# Reading a nanobody interface, one substitution at a time

The target is a SnoaL-like domain-containing protein from Actinomycetes.

Target sequence: MPDATAAAVHEHVRAFNARDLDALMRGFTEDAVWITGTTTVRGHAALTELFAGAMAELLPTLTVQSLLAGTDRAACQLVETLTVAGEQRICSIAGFYELRDGRIASAKIYREGSADV

Starting nanobody, numbered sequentially rather than by an antibody scheme: EVQLVESGGGVVQPGGSLRLSCAASGFTLSLYFMYWYRQAAGIERELIASITPDGRIKYADSVKGRFTISRDNSENTMYLQMNSLRAEDTGLYYCVKRLSLVYGDIDDPALLHWGQGTLVTVSS

The two are predicted to dock like this:
Amino acid sequence: MPDATAAAVHEHVRAFNARDLDALMRGFTEDAVWITGTTTVRGHAALTELFAGAMAELLPTLTVQSLLAGTDRAACQLVETLTVAGEQRICSIAGFYELRDGRIASAKIYREGSADV
Amino acid sequence: EVQLVESGGGVVQPGGSLRLSCAASGFTLSLYFMYWYRQAAGIERELIASITPDGRIKYADSVKGRFTISRDNSENTMYLQMNSLRAEDTGLYYCVKRLSLVYGDIDDPALLHWGQGTLVTVSS
Repeated sequence: MPDATAAAVHEHVRAFNARDLDALMRGFTEDAVWITGTTTVRGHAALTELFAGAMAELLPTLTVQSLLAGTDRAACQLVETLTVAGEQRICSIAGFYELRDGRIASAKIYREGSADV
Repeated sequence: EVQLVESGGGVVQPGGSLRLSCAASGFTLSLYFMYWYRQAAGIERELIASITPDGRIKYADSVKGRFTISRDNSENTMYLQMNSLRAEDTGLYYCVKRLSLVYGDIDDPALLHWGQGTLVTVSS
């Protein structure tokens, strides 16, 4: 249902902003794939480490700008705000999500201004 | 806690070789973009080699063909093999880790975690 798909994406953002790693990871399938730039991350163990690091570093906050949801797929425009040396930095992000059984099974993340290594 | 400990620096004659090591702890090295930077006295840090989580490698033109980056994931250690060393290779060599899921311009030092560095001196 589009409402449930939208709710899953909003819950992902809420858990991230709340620094609630357990809630965040419950939103992923066990075999979830996260594709960011030139990197593919597979599975709960790797994702848990990377999200734990991201939550702890640079005070990140995600804000949903726009969300389109279908039955088991969604596209989301996000803004990520970081604090670097006491100054805010802002990055625009587009995420494309595929759900399975109400959980994120894959995500492809695009970032304005970078696909570097 | 994230730690990067470089070793293997020293004094070597021109044309010689050194192998630098970076022992990583507090994180799984193979999940992160990892870099070698160097800094000669009085100049800015130079990115010289990189390796991505999926094993893609790049080198600065100044070292290509002479230096080789590698890693041993079972030892959680990254290496830099330096051959055919020249006086201009003298400097402090840093092991560097990109922060988790941070995107954008990699040459901003605030977006990187730096080791303490190991000194390489190439002189007769």

All structures and effects of substitutions described here are inferred from computer predictions, not measured.

## Step 1: p.Tyr32Phe

Tyr32, in the binder's CDR1 loop, hydrogen-bonds to target Glu49 and rests against Leu50 on the same helix. What happens when p.Tyr32Phe removes its hydroxyl?

Prediction: Computed affinity falls sharply, and the starting design remains the incumbent. Phenylalanine only grazes Glu49 and no longer leans on Leu50. The hydroxyl probably both supplies a bond and holds the ring in place.

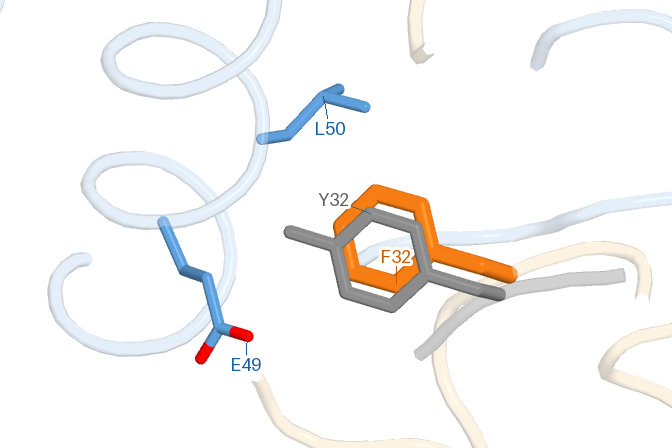
Binder p.Tyr32Phe, with the old side chain in gray, the new in orange, and target Glu49 and Leu50 in blue. These views use one predicted model apiece and draw its polar contacts as dashes; some don't hold up in repeat predictions, and the text doesn't count them.

## Step 2: p.Lys97His

Binder Lys97, at the base of CDR3, forms a salt bridge with target Glu57. How does p.Lys97His fare?

Prediction: Modelled affinity falls. Histidine, shorter and mostly uncharged, finds no steady partner, and binder Tyr32 loses its bond to target Glu49. New contacts farther along CDR3 apparently cannot make up for these losses.

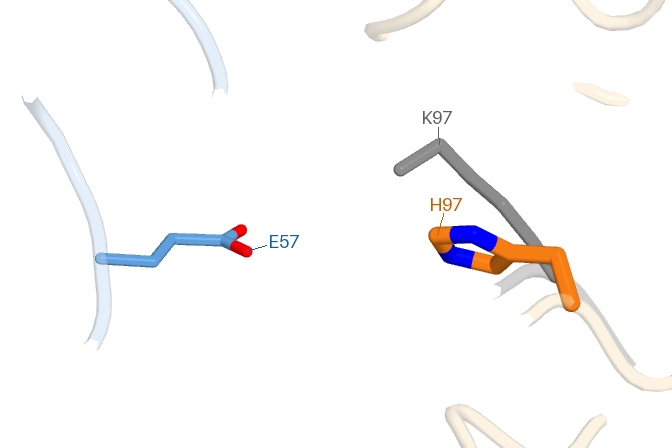
Binder p.Lys97His beside target Glu57.

## Step 3: p.Phe33Trp

Phe33 in CDR1 lies just within reach of target Thr38, Thr39, Asp116 and Val117. What does the larger ring of p.Phe33Trp do?

Prediction: There is little change in expected affinity, so phenylalanine stays. Tryptophan hydrogen-bonds to Thr39 and settles against Asp116, but added contacts need not bring a net benefit.

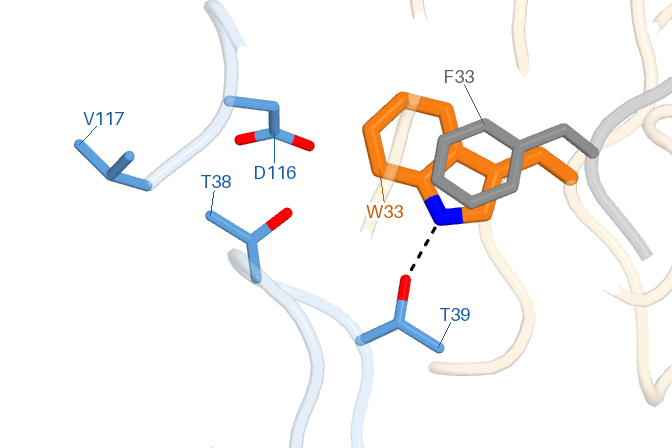
Binder p.Phe33Trp with target Thr38, Thr39, Asp116 and Val117.

## Step 4: p.Tyr103Gly

In CDR3, binder Tyr103 lies against the target's strand residues Thr36 and Arg111. What follows when p.Tyr103Gly removes the side chain?

Prediction: Computed affinity falls, and tyrosine is retained. Glycine only brushes target Arg111 and Ser114, and the bond from binder Tyr32 to target Glu49 disappears. Lost packing and a floppier loop are plausible causes.

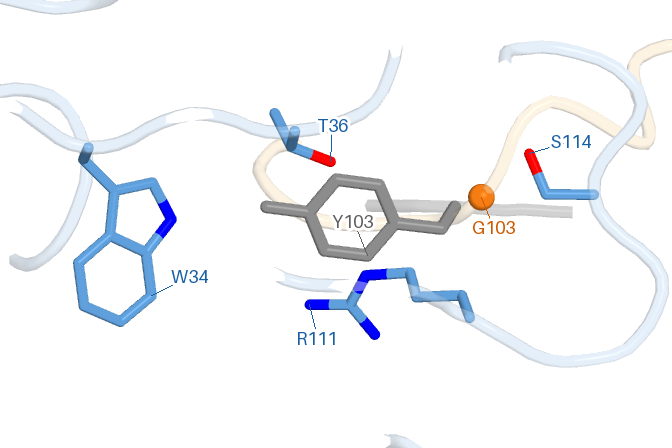
Binder p.Tyr103Gly with target Trp34, Thr36, Arg111 and Ser114.

## Step 5: p.Ser100Ala

Ser100 in CDR3 sits against target Leu50, Gly53 and Ala54, with a backbone hydrogen bond to Glu57. What comes of trimming its hydroxyl with p.Ser100Ala?

Prediction: Modelled affinity rises, and this design becomes the incumbent. Alanine itself only skims Leu50 and Ala54. However, binder Val102 now meets target Phe16 and Ala54, and binder Tyr103 hydrogen-bonds to target Tyr97. A smaller residue here may let its neighbours seat more fully.

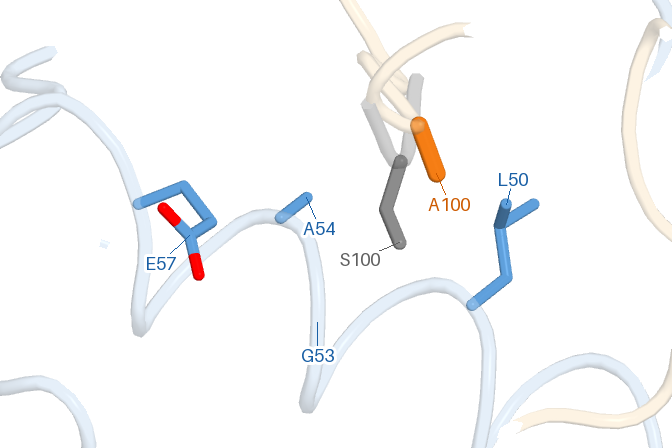
Binder p.Ser100Ala with target Leu50, Gly53, Ala54 and Glu57.

## Step 6: p.Arg56Asn

Arg56, in the binder's CDR2, hydrogen-bonds to the backbone of target Thr38. How does a shorter, neutral side chain perform in p.Arg56Asn?

Prediction: Expected affinity rises, so the incumbent now carries both Ala100 and Asn56. Asparagine makes no lasting contact with the target, and the contacts do not explain the gain. Perhaps pinning down a long, charged arginine costs more than its bond returns.

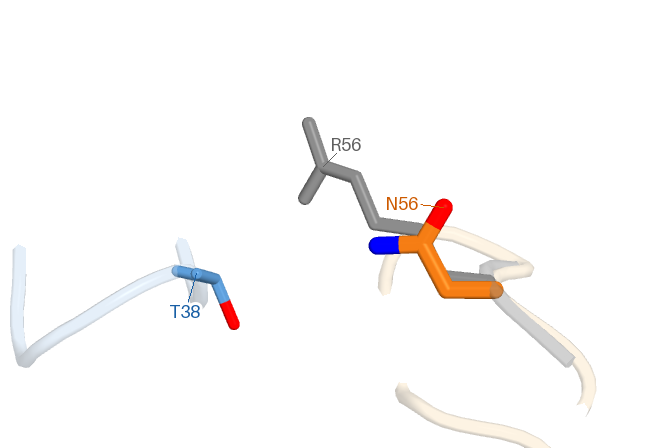
Binder p.Arg56Asn near target Thr38.

## Step 7: p.Asp54Ile

Nearby in CDR2, Asp54 makes only glancing contact with target Thr38, Thr39 and Thr40. What if p.Asp54Ile makes this position hydrophobic?

Prediction: Computed affinity falls steeply. Isoleucine is similarly peripheral, grazing Thr38 and Thr40, so the contacts offer no clear cause. Aspartate often stabilizes tight turns, and it may help shape this loop.

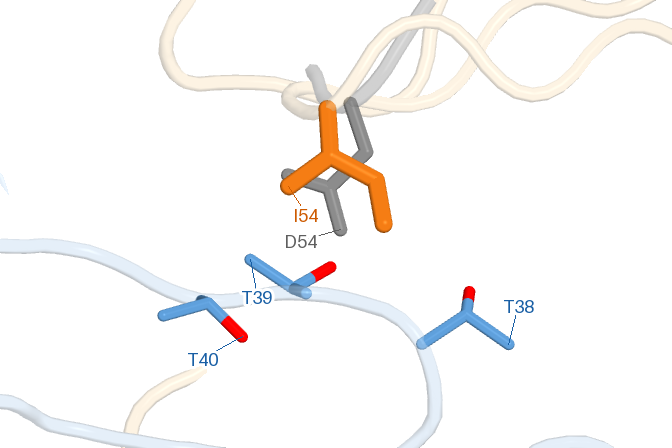
Binder p.Asp54Ile alongside target Thr38, Thr39 and Thr40.

## Step 8: p.Leu31Tyr

Leu31 in CDR1 rests on the target helix at Ala46, Glu49 and Leu50. Does an aromatic ring, introduced by p.Leu31Tyr, make a difference?

Prediction: Modelled affinity holds about level, and the incumbent keeps leucine. Tyrosine covers the same residues. Binder Ala100 gains packing against the helix, while binder Tyr103 loses its contacts with target Leu78 and Tyr97 and binder Leu101 its backbone bond to target Arg111. Gains and losses may roughly cancel.

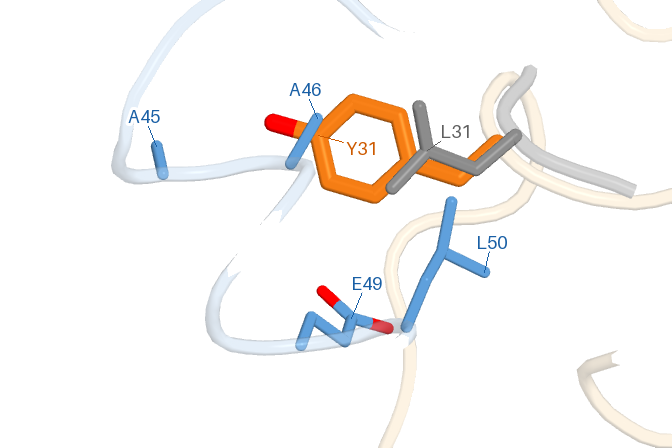
Binder p.Leu31Tyr with target Ala45, Ala46, Glu49 and Leu50.

## Step 9: p.Ala100Thr

Binder Ala100 is in light contact with target Leu50 and Ala54. What is the effect of p.Ala100Thr, which brings a branched side chain with a hydroxyl?

Prediction: A large fall in expected affinity follows. Threonine recovers the contacts serine had with target Leu50, Gly53, Ala54 and Glu57, but binder Leu101 loses its backbone bond to target Arg111, and CDR1 loses some packing. Extra bulk here seems to come at the expense of contacts elsewhere.

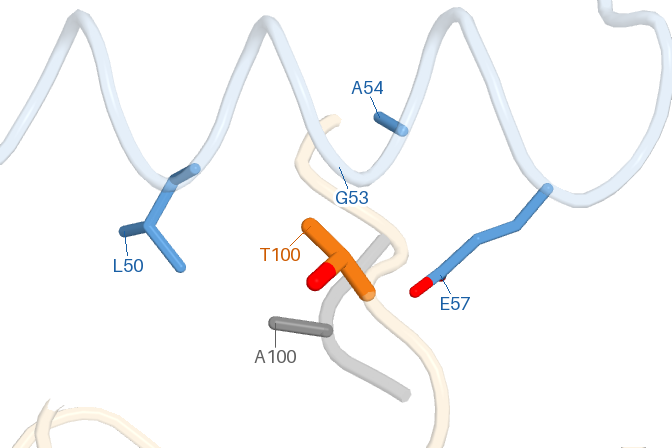
Binder p.Ala100Thr with target Leu50, Gly53, Ala54 and Glu57.

## Step 10: p.Gly104Tyr

Gly104 in CDR3 uses its backbone to hydrogen-bond to target Glu80 and Arg111. What happens when p.Gly104Tyr gives it a side chain?

Prediction: Computed affinity falls a long way. Tyrosine lies against Arg111, but those backbone bonds vanish and the nanobody shifts position. Binder Tyr32 parts from target Glu49, and binder Val102 from target Phe16. The incumbent's fit probably depends on glycine's small size or unusual backbone freedom.

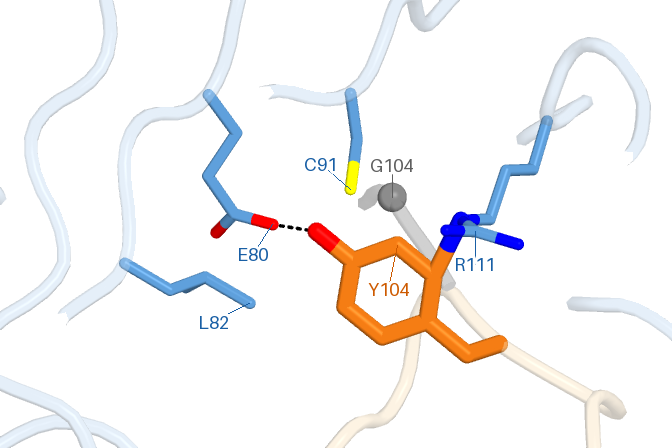
Binder p.Gly104Tyr with target Glu80, Leu82, Cys91 and Arg111, the old binder overlaid on the new pose.

## Step 11: p.Ala100Pro

Binder Ala100, which skims target Leu50 and Ala54, has an ordinary backbone. How does the loop respond to the constraining ring of p.Ala100Pro?

Prediction: Modelled affinity falls, so alanine stays. Proline presses against target Leu50 and Gly53. Like serine and threonine, it touches the helix more than alanine does and fares worse. Since proline has no hydroxyl, size may be the common factor, though its rigidity could also contribute.

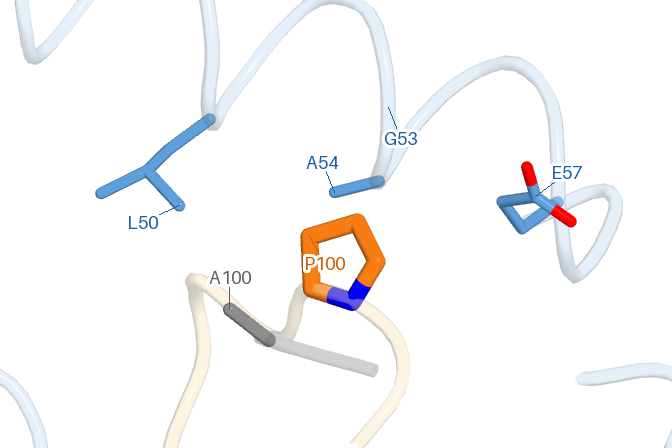
Binder p.Ala100Pro beside target Leu50, Gly53, Ala54 and Glu57.

## Step 12: p.Tyr103Gly

Binder Tyr103 has different surroundings now than in step 4. It nestles among target Phe16, Trp34, Leu62, Leu78, Ile93 and Ile109, hydrogen-bonds to target His12 and Tyr97, and makes a backbone bond to target Arg111. What does p.Tyr103Gly do in this setting?

Prediction: This time expected affinity falls sharply. The pose changes, leaving glycine with a backbone bond to target Glu80, and binder Tyr32 and Val102 lose contacts too. The greater penalty probably reflects the ring's new job of filling a hydrophobic pocket and pairing with its polar groups.

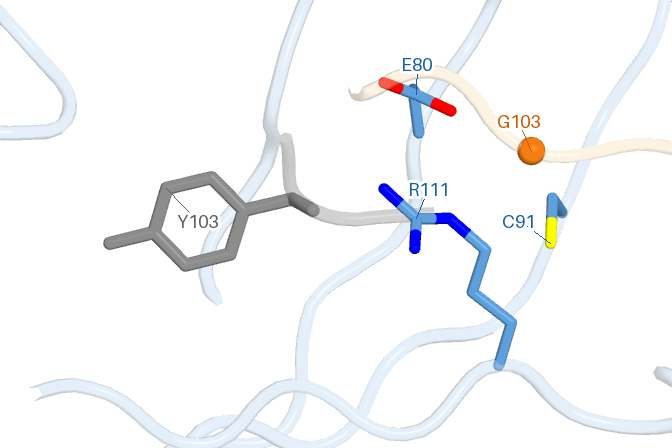
Binder p.Tyr103Gly with target Glu80, Cys91 and Arg111, the old binder superimposed on the new pose.

## Step 13: p.Tyr32His

In the incumbent, binder Tyr32 hydrogen-bonds to target Glu49 and lies against both Glu49 and Leu50. How does the smaller polar ring of p.Tyr32His compare?

Prediction: Computed affinity falls heavily. Histidine keeps a hydrogen bond to Glu49 but gives up the packing. The CDR3 backbone also trades bonds to target Glu80 and Arg111 for bonds to target Thr36. A hydrogen bond alone appears insufficient at this position, where tyrosine's reach and surface probably matter too.

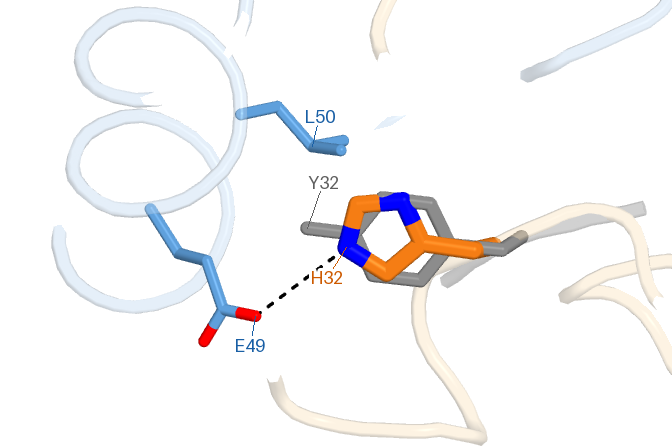
Binder p.Tyr32His with target Glu49 and Leu50.

## Step 14: p.Leu31Met

Binder Leu31 covers target Ala46, Glu49 and Leu50. What changes with p.Leu31Met, which keeps the side chain hydrophobic but removes its branch?

Prediction: The substitution brings a fall in modelled affinity. Methionine touches the same residues and binder Ala100 gains helix contacts, but backbone bonds from binder Leu101 to target Arg111 and from binder Gly104 to target Glu80 are lost. Flexible methionine may brace the interface less well than leucine or tyrosine, although its own contacts do not show why.

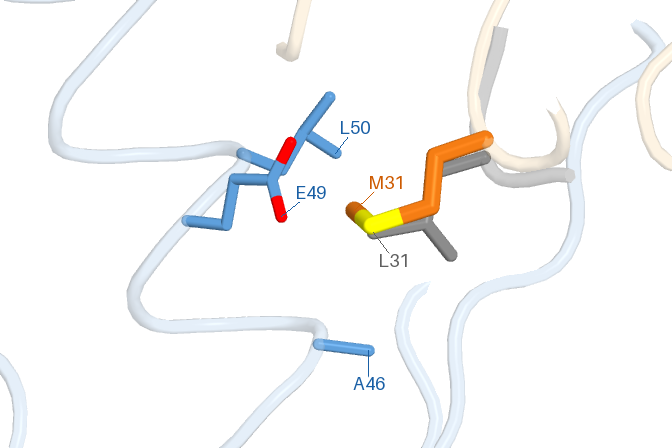
Binder p.Leu31Met against target Ala46, Glu49 and Leu50.

## Step 15: p.Tyr103Val

Binder Tyr103 fills the target's hydrophobic pocket and bonds to target His12 and Tyr97. How does a compact, nonpolar side chain do there in p.Tyr103Val?

Prediction: Expected affinity falls far below the incumbent's. The nanobody shifts, and valine makes only faint contact with target Thr36, Arg111 and Ser114. Taken with the glycine results, this suggests that the pocket calls for length as well as hydrophobicity. Neither replacement separates the ring's contribution from the hydroxyl's.

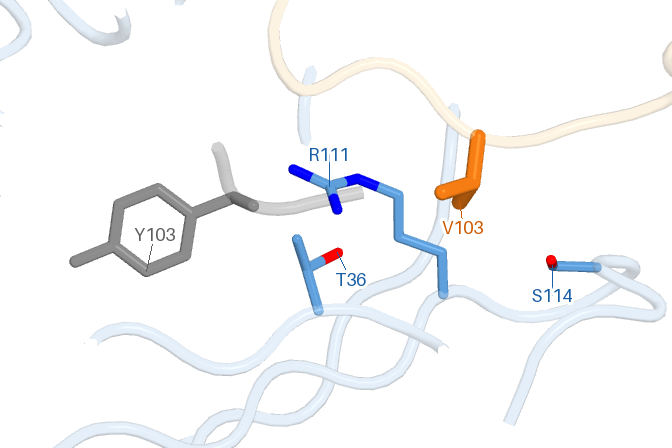
Binder p.Tyr103Val with target Thr36, Arg111 and Ser114, the old binder overlaid on the new pose.

## Step 16: p.Tyr32Phe

Binder Tyr32 still bonds to target Glu49 and rests on Glu49 and Leu50. With CDR3 now seated in the pocket, what does p.Tyr32Phe do?

Prediction: As in step 1, computed affinity falls sharply, and the incumbent stands. Phenylalanine scarcely reaches either residue, and binder Tyr103 loses its hydrogen bonds to target Tyr97 and Arg111. The CDR1 hydroxyl may therefore help position CDR3 as well.

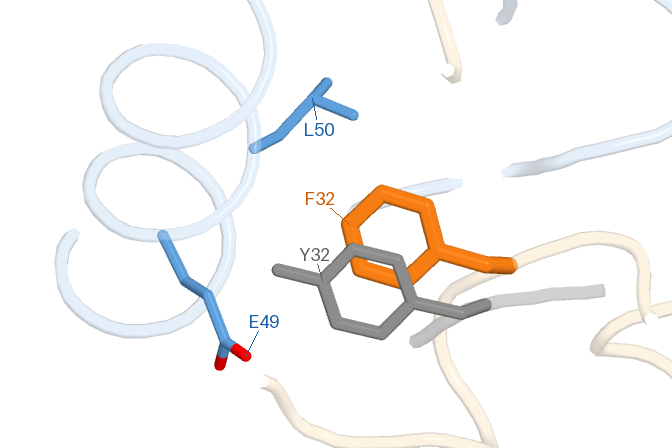
Binder p.Tyr32Phe next to target Glu49 and Leu50.

## The resulting design

The best design overall is p.Arg56Asn/p.Ser100Ala. Its predicted affinity is far above that of the starting nanobody, and its interface is modelled with confidence.

Final sequence: EVQLVESGGGVVQPGGSLRLSCAASGFTLSLYFMYWYRQAAGIERELIASITPDGNIKYADSVKGRFTISRDNSENTMYLQMNSLRAEDTGLYYCVKRLALVYGDIDDPALLHWGQGTLVTVSS

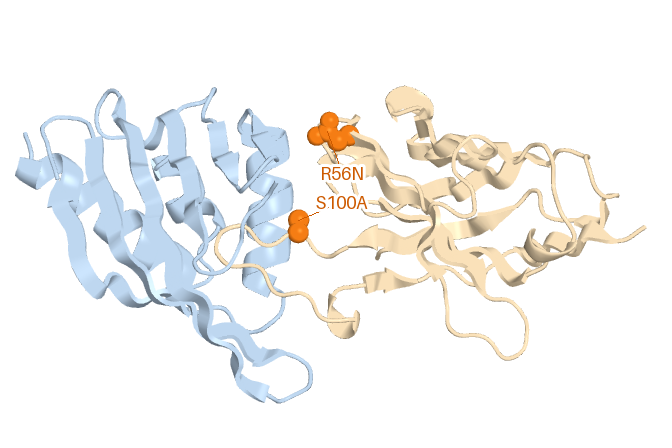
The whole final complex, with the target in pale blue, the binder in pale orange, and the side chains changed by p.Arg56Asn/p.Ser100Ala as orange spheres.

## What this target wants from a binder

The predictions favor a CDR3 that reaches into the target's hydrophobic pocket. Binder Tyr103 is its centerpiece, offering a long aromatic side chain that also hydrogen-bonds to target His12 and Tyr97. Small residues nearby appear to support this fit: Gly104 bonds through its backbone to target Glu80 and Arg111, and Ala100 outperforms serine, threonine and proline. Binder Leu99, Val102 and Ile106 add nonpolar contacts and Asp108 forms a salt bridge with target Arg89, though these positions are untested.

The other modelled anchor is the target helix around Glu49 and Leu50. It favors tyrosine at binder position 32, for hydrogen bonding and packing together, and accepts leucine or tyrosine at 31. Elsewhere in the binder, the predictions prefer asparagine to arginine at 56, aspartate to isoleucine at 54 and, in the starting design, lysine to histidine at 97.

The predictions argue against shrinking binder Tyr103, replacing Tyr32 with phenylalanine or histidine, placing methionine at 31, or adding bulk at 100 or 104. They also favor judging each substitution across the whole interface, because a residue can gain contacts while its neighbours lose theirs.